The target was a phage protein.

Target sequence: MDNRIFFNPGDSIANINDYNEAVRKGQIFKKKKKEDELVIARGKGDEEYAIFYAKDALPSDHSSHPQGYEVTKRI

Starting nanobody (VHH), numbered sequentially rather than by an antibody scheme: EVQLLESGGGEVQPGGSLRLSCAASGFTFSSNNMSWYRQAPGKQREWVSTIRPNGKTYYAESVKGRFTISRDNAKNTLYLQMSSLRAEDTAVYYCATRITYPSPSGDLEIGSYWGQGTLVTVKP

Computed backbone of the complex, before any changes:
């Protein structure tokens, strides 16, 4: 099962090296906008974890060929 | 107050080059992702390129190999070097960022900020 999702890198709301810190910040953001699902993910070749709103995801065949991310957590 | 001001747009022949600039103020420029987006007449806005604080760059496939994003943290300025320009590159180009900051109530705020745009026209 492919746990990949696609985003424009410019749509991330944070990029954080430490996974636990990324989760902590994601939970803070979630408290502010409870209706908006968040995705913590890391792109191929990236060292940092990115936080995105799930609604910003793009289809894999989008004409811009957005960056693929491996989902590590949904909040 | 966050401000983003694009410049450097203009008319150019196919195959030509332009360099766009975006002057940034009101936030810690060096600590934030900076992006270029564009919008052609009658089309949806599309992502073009992003540079992260660590210097890693990302490009839309349609511009890869032709555009180069860069930043100068001493000048709080974002750049887009465009070459091998084509008619489909005609658009208003926007500088953009998302910023996380504490609010007066102690909550974290997420702001999305855009410049006014600079027009690039590639002549037929």
């Amino acid at each position: 099962m492919d746990n990949r999702i696609f985003f424009n890198p410019g749509d991330s709301i944070a990029n954080i090296n430490d996974y636990n810190e990324a989760v902590r910040k994601g939970q803070i953001f979630k408290k502010k906008k409870k209706e908006d699902e968040l995705v913590i993910a890391r792109g191929k070749g990236d060292e940092e974890y990115a936080i995105f709103y799930a609604k910003d995801a793009l289809p894999s065949d989008h004409s811009s060929h957005p960056q693929g991310y491996e989902v590590t957590k949904r909040i | 107050e966050v401000q983003l001001l694009e410049s450097g747009g203009g008319e150019v022949q196919p195959g030509g080059s332009l360099r766009l600039s975006c002057a940034a103020s009101g936030f810690t420029f060096s600590s934030n992702n900076m992006s270029w987006y564009r919008q052609a007449p009658g089309k949806q806005r599309e992502w073009v390129s992003t540079i992260r604080p660590n210097g890693k760059t990302y490009y839309a496939e349609s511009v890869k190999g032709r555009f180069t994003i860069s930043r100068d943290n001493a000048k709080n300025t974002l750049y887009l070097q465009m070459s091998s320009l084509r008619a489909e590159d005609t658009a208003v180009y926007y500088c953009a960022t998302r910023i996380t900051y504490p609010s007066p109530s102690g909550d974290l705020e997420i702001g999305s900020y855009w410049g006014q745009g600079t027009l690039v026209t590639v002549k037929p």

All structures and binding outcomes here were computed predictions, and none was measured.

Trial 1 combined N33Y, Y58R and R98N, and was inferior to the starting design by the score. In the original binder, N33 hydrogen-bonded to target S12 and N15, Y58 lay against target P9 and bonded to D46, and R98 engaged target D11 and D56. The variant could not be placed reliably, so the loss could not be traced to any one mutation.

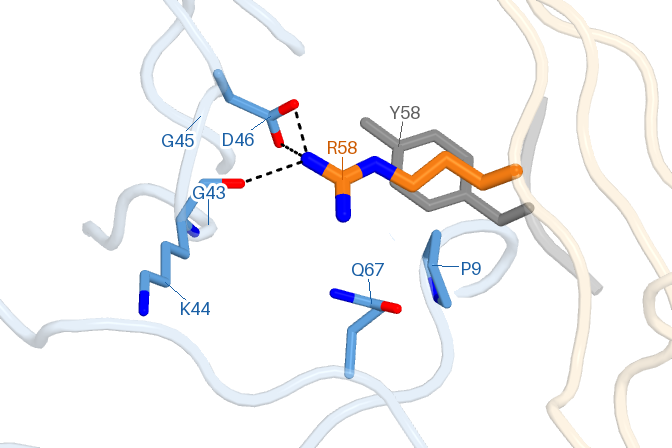
Y58R near target P9, D46 and Q67, with the old side chain gray, the new one orange and target residues blue. These views use one predicted model apiece and draw its polar contacts as dashes; the discussion ignores those that don't recur across predictions.

Trial 2, E109Q in CDR3, was predicted to be neutral. The glutamate had formed a salt bridge with target K32, whereas the glutamine found no lasting partner. That charge pair apparently contributed little, and the starting design remained the current lead.

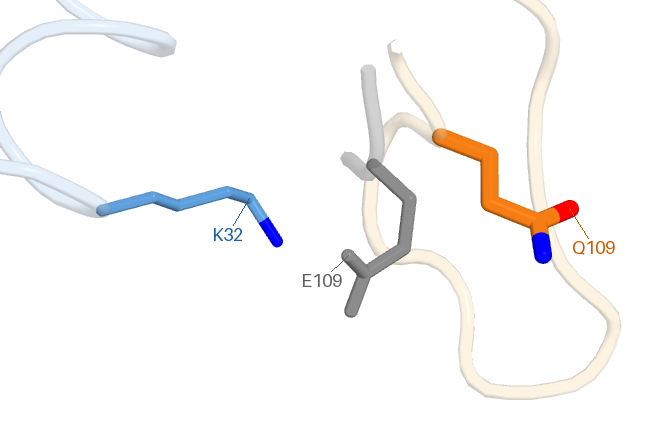
E109Q beside target K32.

Trial 3 made R52L in CDR2, and predicted affinity was much higher. Arginine's salt bridges to target D46 and E48 gave way to leucine packing against target N15. Binder N33 gained hydrogen bonds to the target backbone at G10 and S12, although a few contacts went, including the bond from binder Y37 to target D11. A shorter, uncharged side chain may have let the neighboring loop settle more favorably. This variant became the current lead.

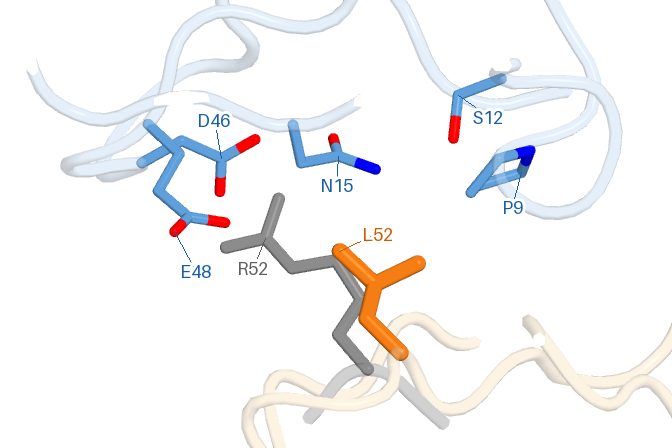
R52L among target N15, D46 and E48.

In trial 4, L52K was predicted to be strongly deleterious. Leucine had rested on target N15, and with lysine no dependable binding pose emerged. Taken with the arginine result, this suggested that a long, positive side chain suited the position poorly, despite the acidic target residues nearby.

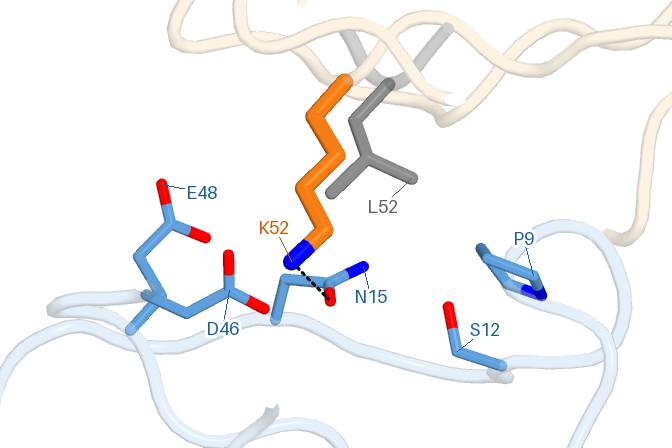
L52K with target N15, D46 and E48.

Trial 5 tested R98Q in CDR3 and gave much lower predicted affinity. In the current lead, R98 lay against target D11 and formed salt bridges with both D11 and D56. The variant's placement was uncertain. Glutamine can hydrogen-bond but is shorter and uncharged, so this acidic patch probably needed arginine's charge, reach or both.

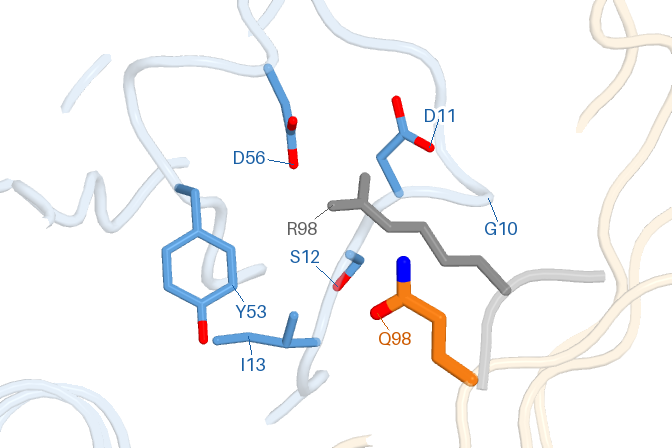
R98Q near target D11 and D56.

Trial 6, with T50D, R98L and I110L, was far inferior by the score. Binder T50 had packed against target P9 and G10, R98 had paired with target D11 and D56, and I110 had touched target Y53. No trustworthy pose showed what replaced these contacts. Losing the arginine could have been enough, judging from trial 5, but the other mutations were not tested separately.

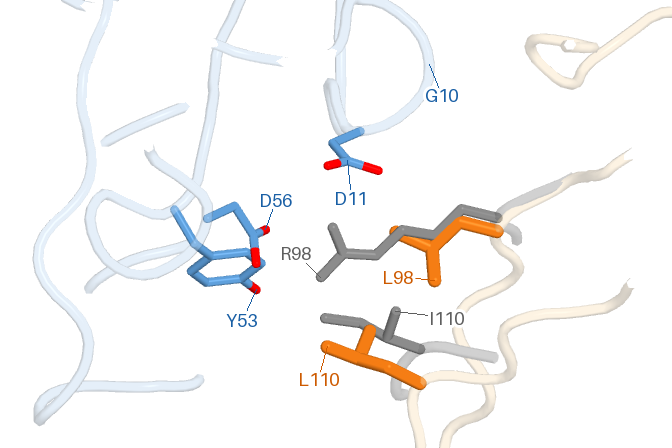
R98L and I110L laid onto the earlier design's pose, near target D11, Y53 and D56.

Trial 7 introduced S31L, D107W, L108Y and I110V, which together were predicted to be beneficial. Where D107 had only grazed target K32, tryptophan spread over target I13, G26, F29, L38 and I51 and hydrogen-bonded to Y53. Binder positions 108 and 110 gave up their contacts with target F29 and Y53, respectively, and position 31 stayed off the interface. Binder T100 also gained a bond to the target's I13 backbone. Covering this largely hydrophobic patch was a plausible source of the gain, though no mutation was isolated. All four were carried into the current lead.

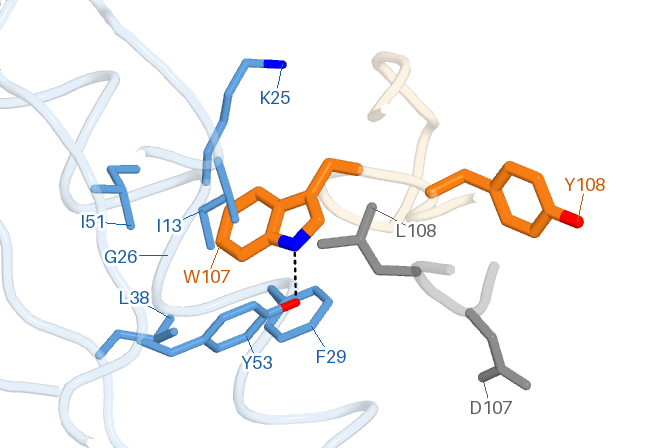
D107W and L108Y near target I13, F29 and Y53, with the old binder laid onto the new pose.

With L52I, N54S, T100D and S105Y in trial 8, predicted affinity was much lower. Binder I52 packed against target N15, and S54 preserved a hydrogen bond to target E48. However, D100 lost threonine's hold on target I13 and lay against F29, Y105 lost serine's bond to target K32, and the pose moved. Placing a carboxylate on a nonpolar surface may have been one of the costs.

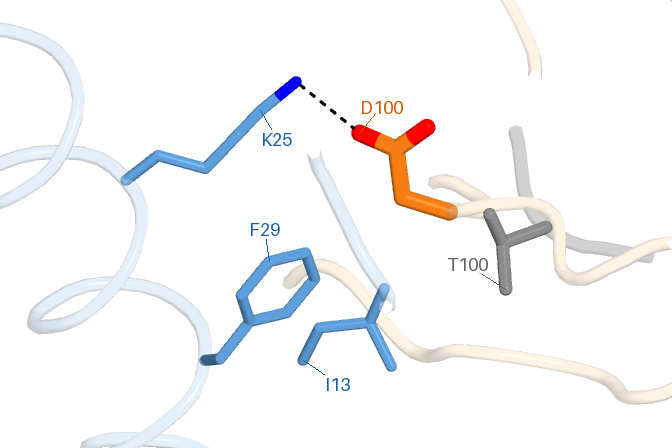
T100D among target I13, K25 and F29.

Trial 9 brought together L52N, S103G, W107D and S112D, and was far inferior by the score. The tryptophan's broad hydrophobic contact shrank to an aspartate against target K32. Binder position 52 made only glancing contact before and after, and positions 103 and 112 made no steady contact. The binder shifted, and its N33 lost both bonds to the target backbone. These losses probably outweighed new contacts with target Q67 and F29.

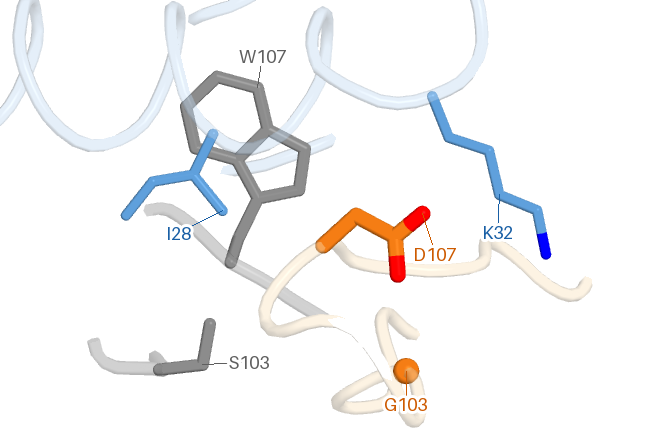
W107D and S103G with target I28 and K32, the old binder laid onto the new pose.

For trial 10, P102E, S103G and G111A, predicted affinity was higher. Proline had no steady partner, but E102 formed a salt bridge with target K25 and packed against F29. Binder positions 103 and 111 remained out of contact, though they could have altered the loop's shape. CDR3 contacts were redistributed, with T100 and Y108 settling against target F29 while W107 left target I13 and G26. The new charge pair was a likely contributor, and all three mutations joined the current lead.

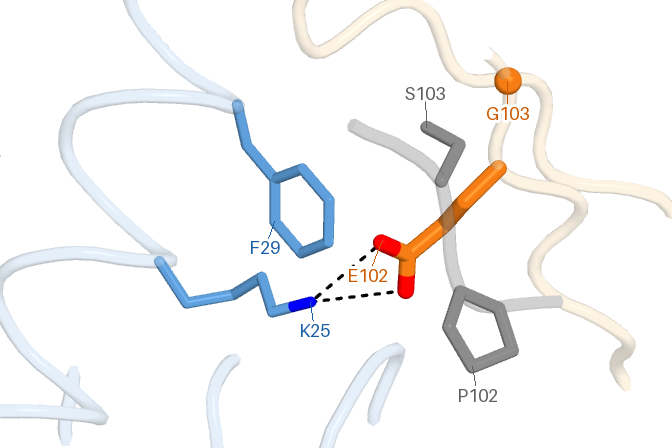
P102E and S103G with target K25 and F29.

Trial 11 made Y58W, R98K and E109W, a set predicted to be strongly deleterious. W58 kept tyrosine's packing but lost its hydrogen bond to target D46. K98 formed salt bridges with target D11 and D56 but lacked arginine's bond to the D11 backbone, and W109 gave up a salt bridge to target K33. Binder N33 also lost some contacts. Keeping an aromatic ring at 58 and a positive charge at 98 did not suffice, perhaps because the specific hydrogen bonds mattered.

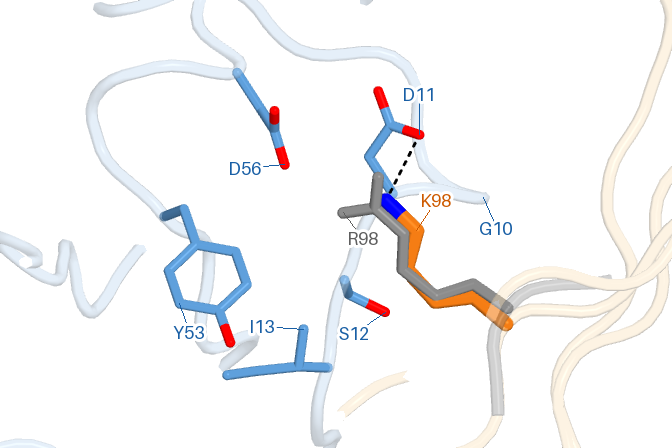
R98K beside target D11 and D56.

K56A, Y58N and G106I left trial 12 with much lower predicted affinity. Binder K56 and Y58 had both held target D46, and neither replacement did so, with N58 retaining only target P9. I106 made firmer contact with target K32 than glycine had, while binder N33 lost its bonds to the target backbone. Releasing D46 from both partners was a reasonable explanation for the drop.

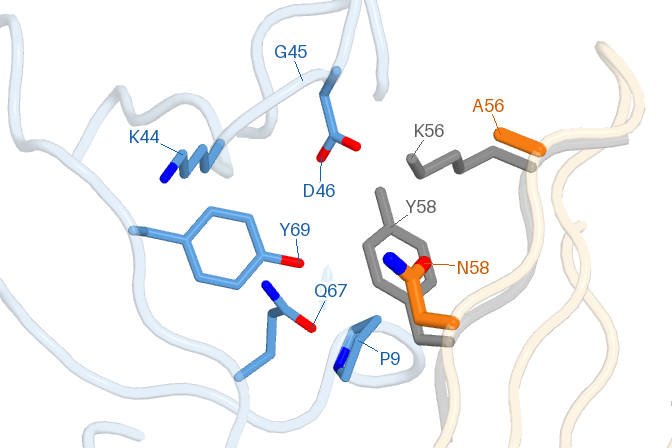
Y58N and K56A near target P9, D46 and Q67.

Trial 13, comprising T50Y, N54H, T100L and Y108F, was far inferior by the score. Each original residue had made a hydrogen bond: N54 to target E48, and T50, T100 and Y108 to the target backbone at G10, I13 and F29, respectively. The variant had no reliable pose. Lost polar groups, or crowding by tyrosine at position 50, were possible causes that its contacts could not confirm.

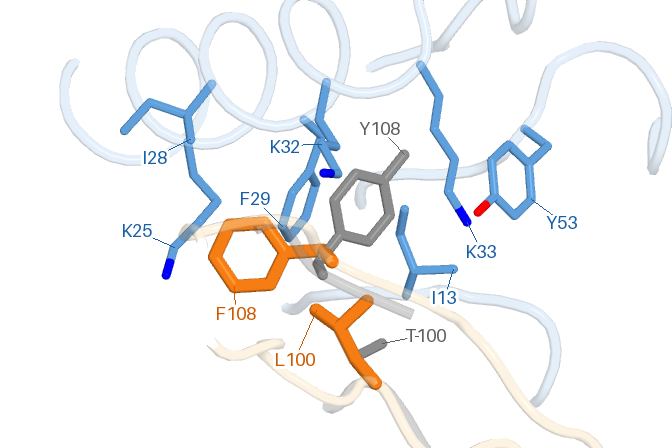
Y108F and T100L laid onto the earlier design's pose, near target I13, F29, K32 and K33.

Trial 14 took N54H alone, and it was predicted to be deleterious. Asparagine had packed against and hydrogen-bonded to target E48, which histidine only brushed, and binder T100 lost contact with target F29. The bulkier ring probably could not reproduce the amide's bonding geometry. The loss was smaller than in trial 13, implying that the other mutations there had added to the cost.

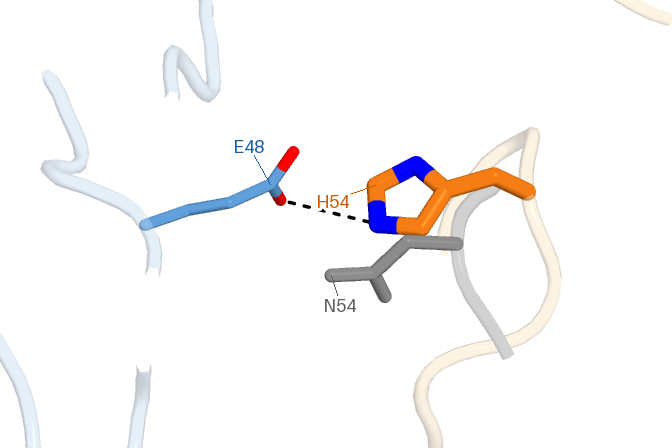
N54H beside target E48.

In trial 15, E109R left predicted affinity about the same. A salt bridge to target K33 became a marginal contact, yet even reversing the charge had little effect. As in trial 2, a salt bridge from this position seemed dispensable. The current lead kept E109.

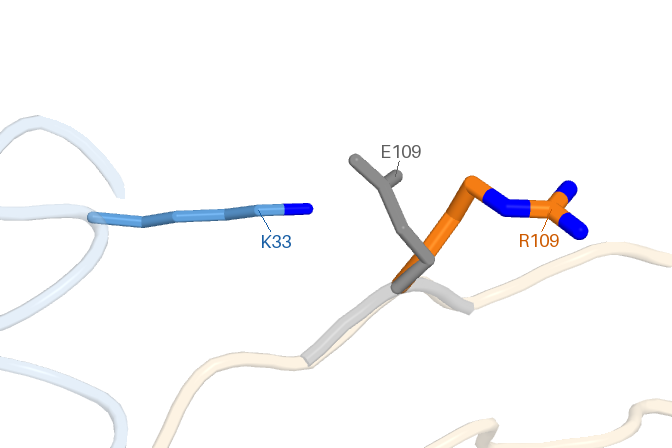
E109R beside target K33.

Trial 16 combined Y58M, R98N, W107Q and Y108L, and predicted affinity was much lower. Binder Y58 had engaged target P9, D46 and Q67, R98 had held target D11 and D56, and Y108 had lain along target F29, K32 and K33. W107 by then only skimmed target K32. The variant could not be placed with confidence, and although the individual costs were unresolved, the result agreed with every earlier replacement of R98.

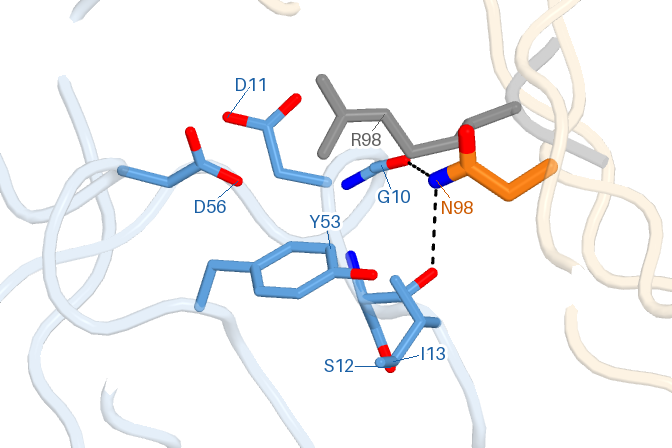
R98N near target D11 and D56.

The best design overall came from trial 10 and carried S31L, R52L, P102E, S103G, D107W, L108Y, I110V and G111A. It was far superior to the start by the score, and its interface was predicted with confidence.

Final sequence: EVQLLESGGGEVQPGGSLRLSCAASGFTFSLNNMSWYRQAPGKQREWVSTILPNGKTYYAESVKGRFTISRDNAKNTLYLQMSSLRAEDTAVYYCATRITYEGPSGWYEVASYWGQGTLVTVKP

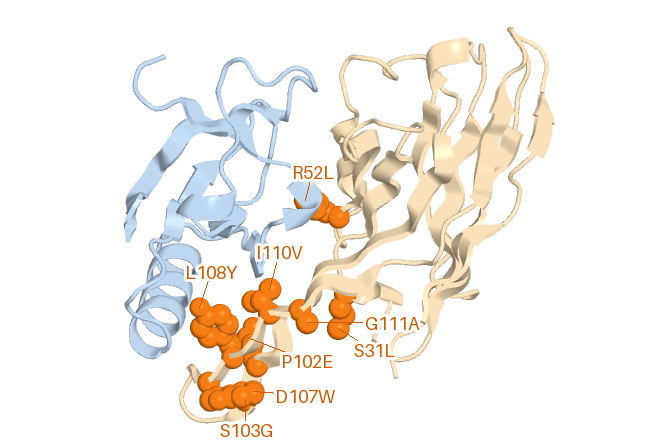
The whole final complex, with the target pale blue, the binder pale orange and side chains that differ from the start as orange spheres.

The predictions favored a binder that held the target's N8 to I13 stretch with small polar side chains, N33, T50 and T100, bonded to its backbone, and with W47 packed alongside. The target's acidic residues were best met by arginine at 98 for D11 and D56, asparagine at 54 for E48, and lysine at 56 with tyrosine at 58 for D46. Position 52 favored leucine. Single mutations supported the choices at 52, 54 and 98, while the rest relied on modelled contacts and combined changes.

Along the target helix bearing K25 and F29, the predictions favored glutamate at binder position 102 and tyrosine at 108, with valine at 110 covering nearby target I13 and Y53. Binder W107 arrived with an improvement, but its extensive packing did not persist, and position 109 tolerated glutamine or arginine. The clearest things to avoid were a long positive side chain at 52, histidine at 54 and loss of R98. Less certainly, the predictions also argued against replacing the threonines at 50 and 100 or removing the binder's hold on target D46.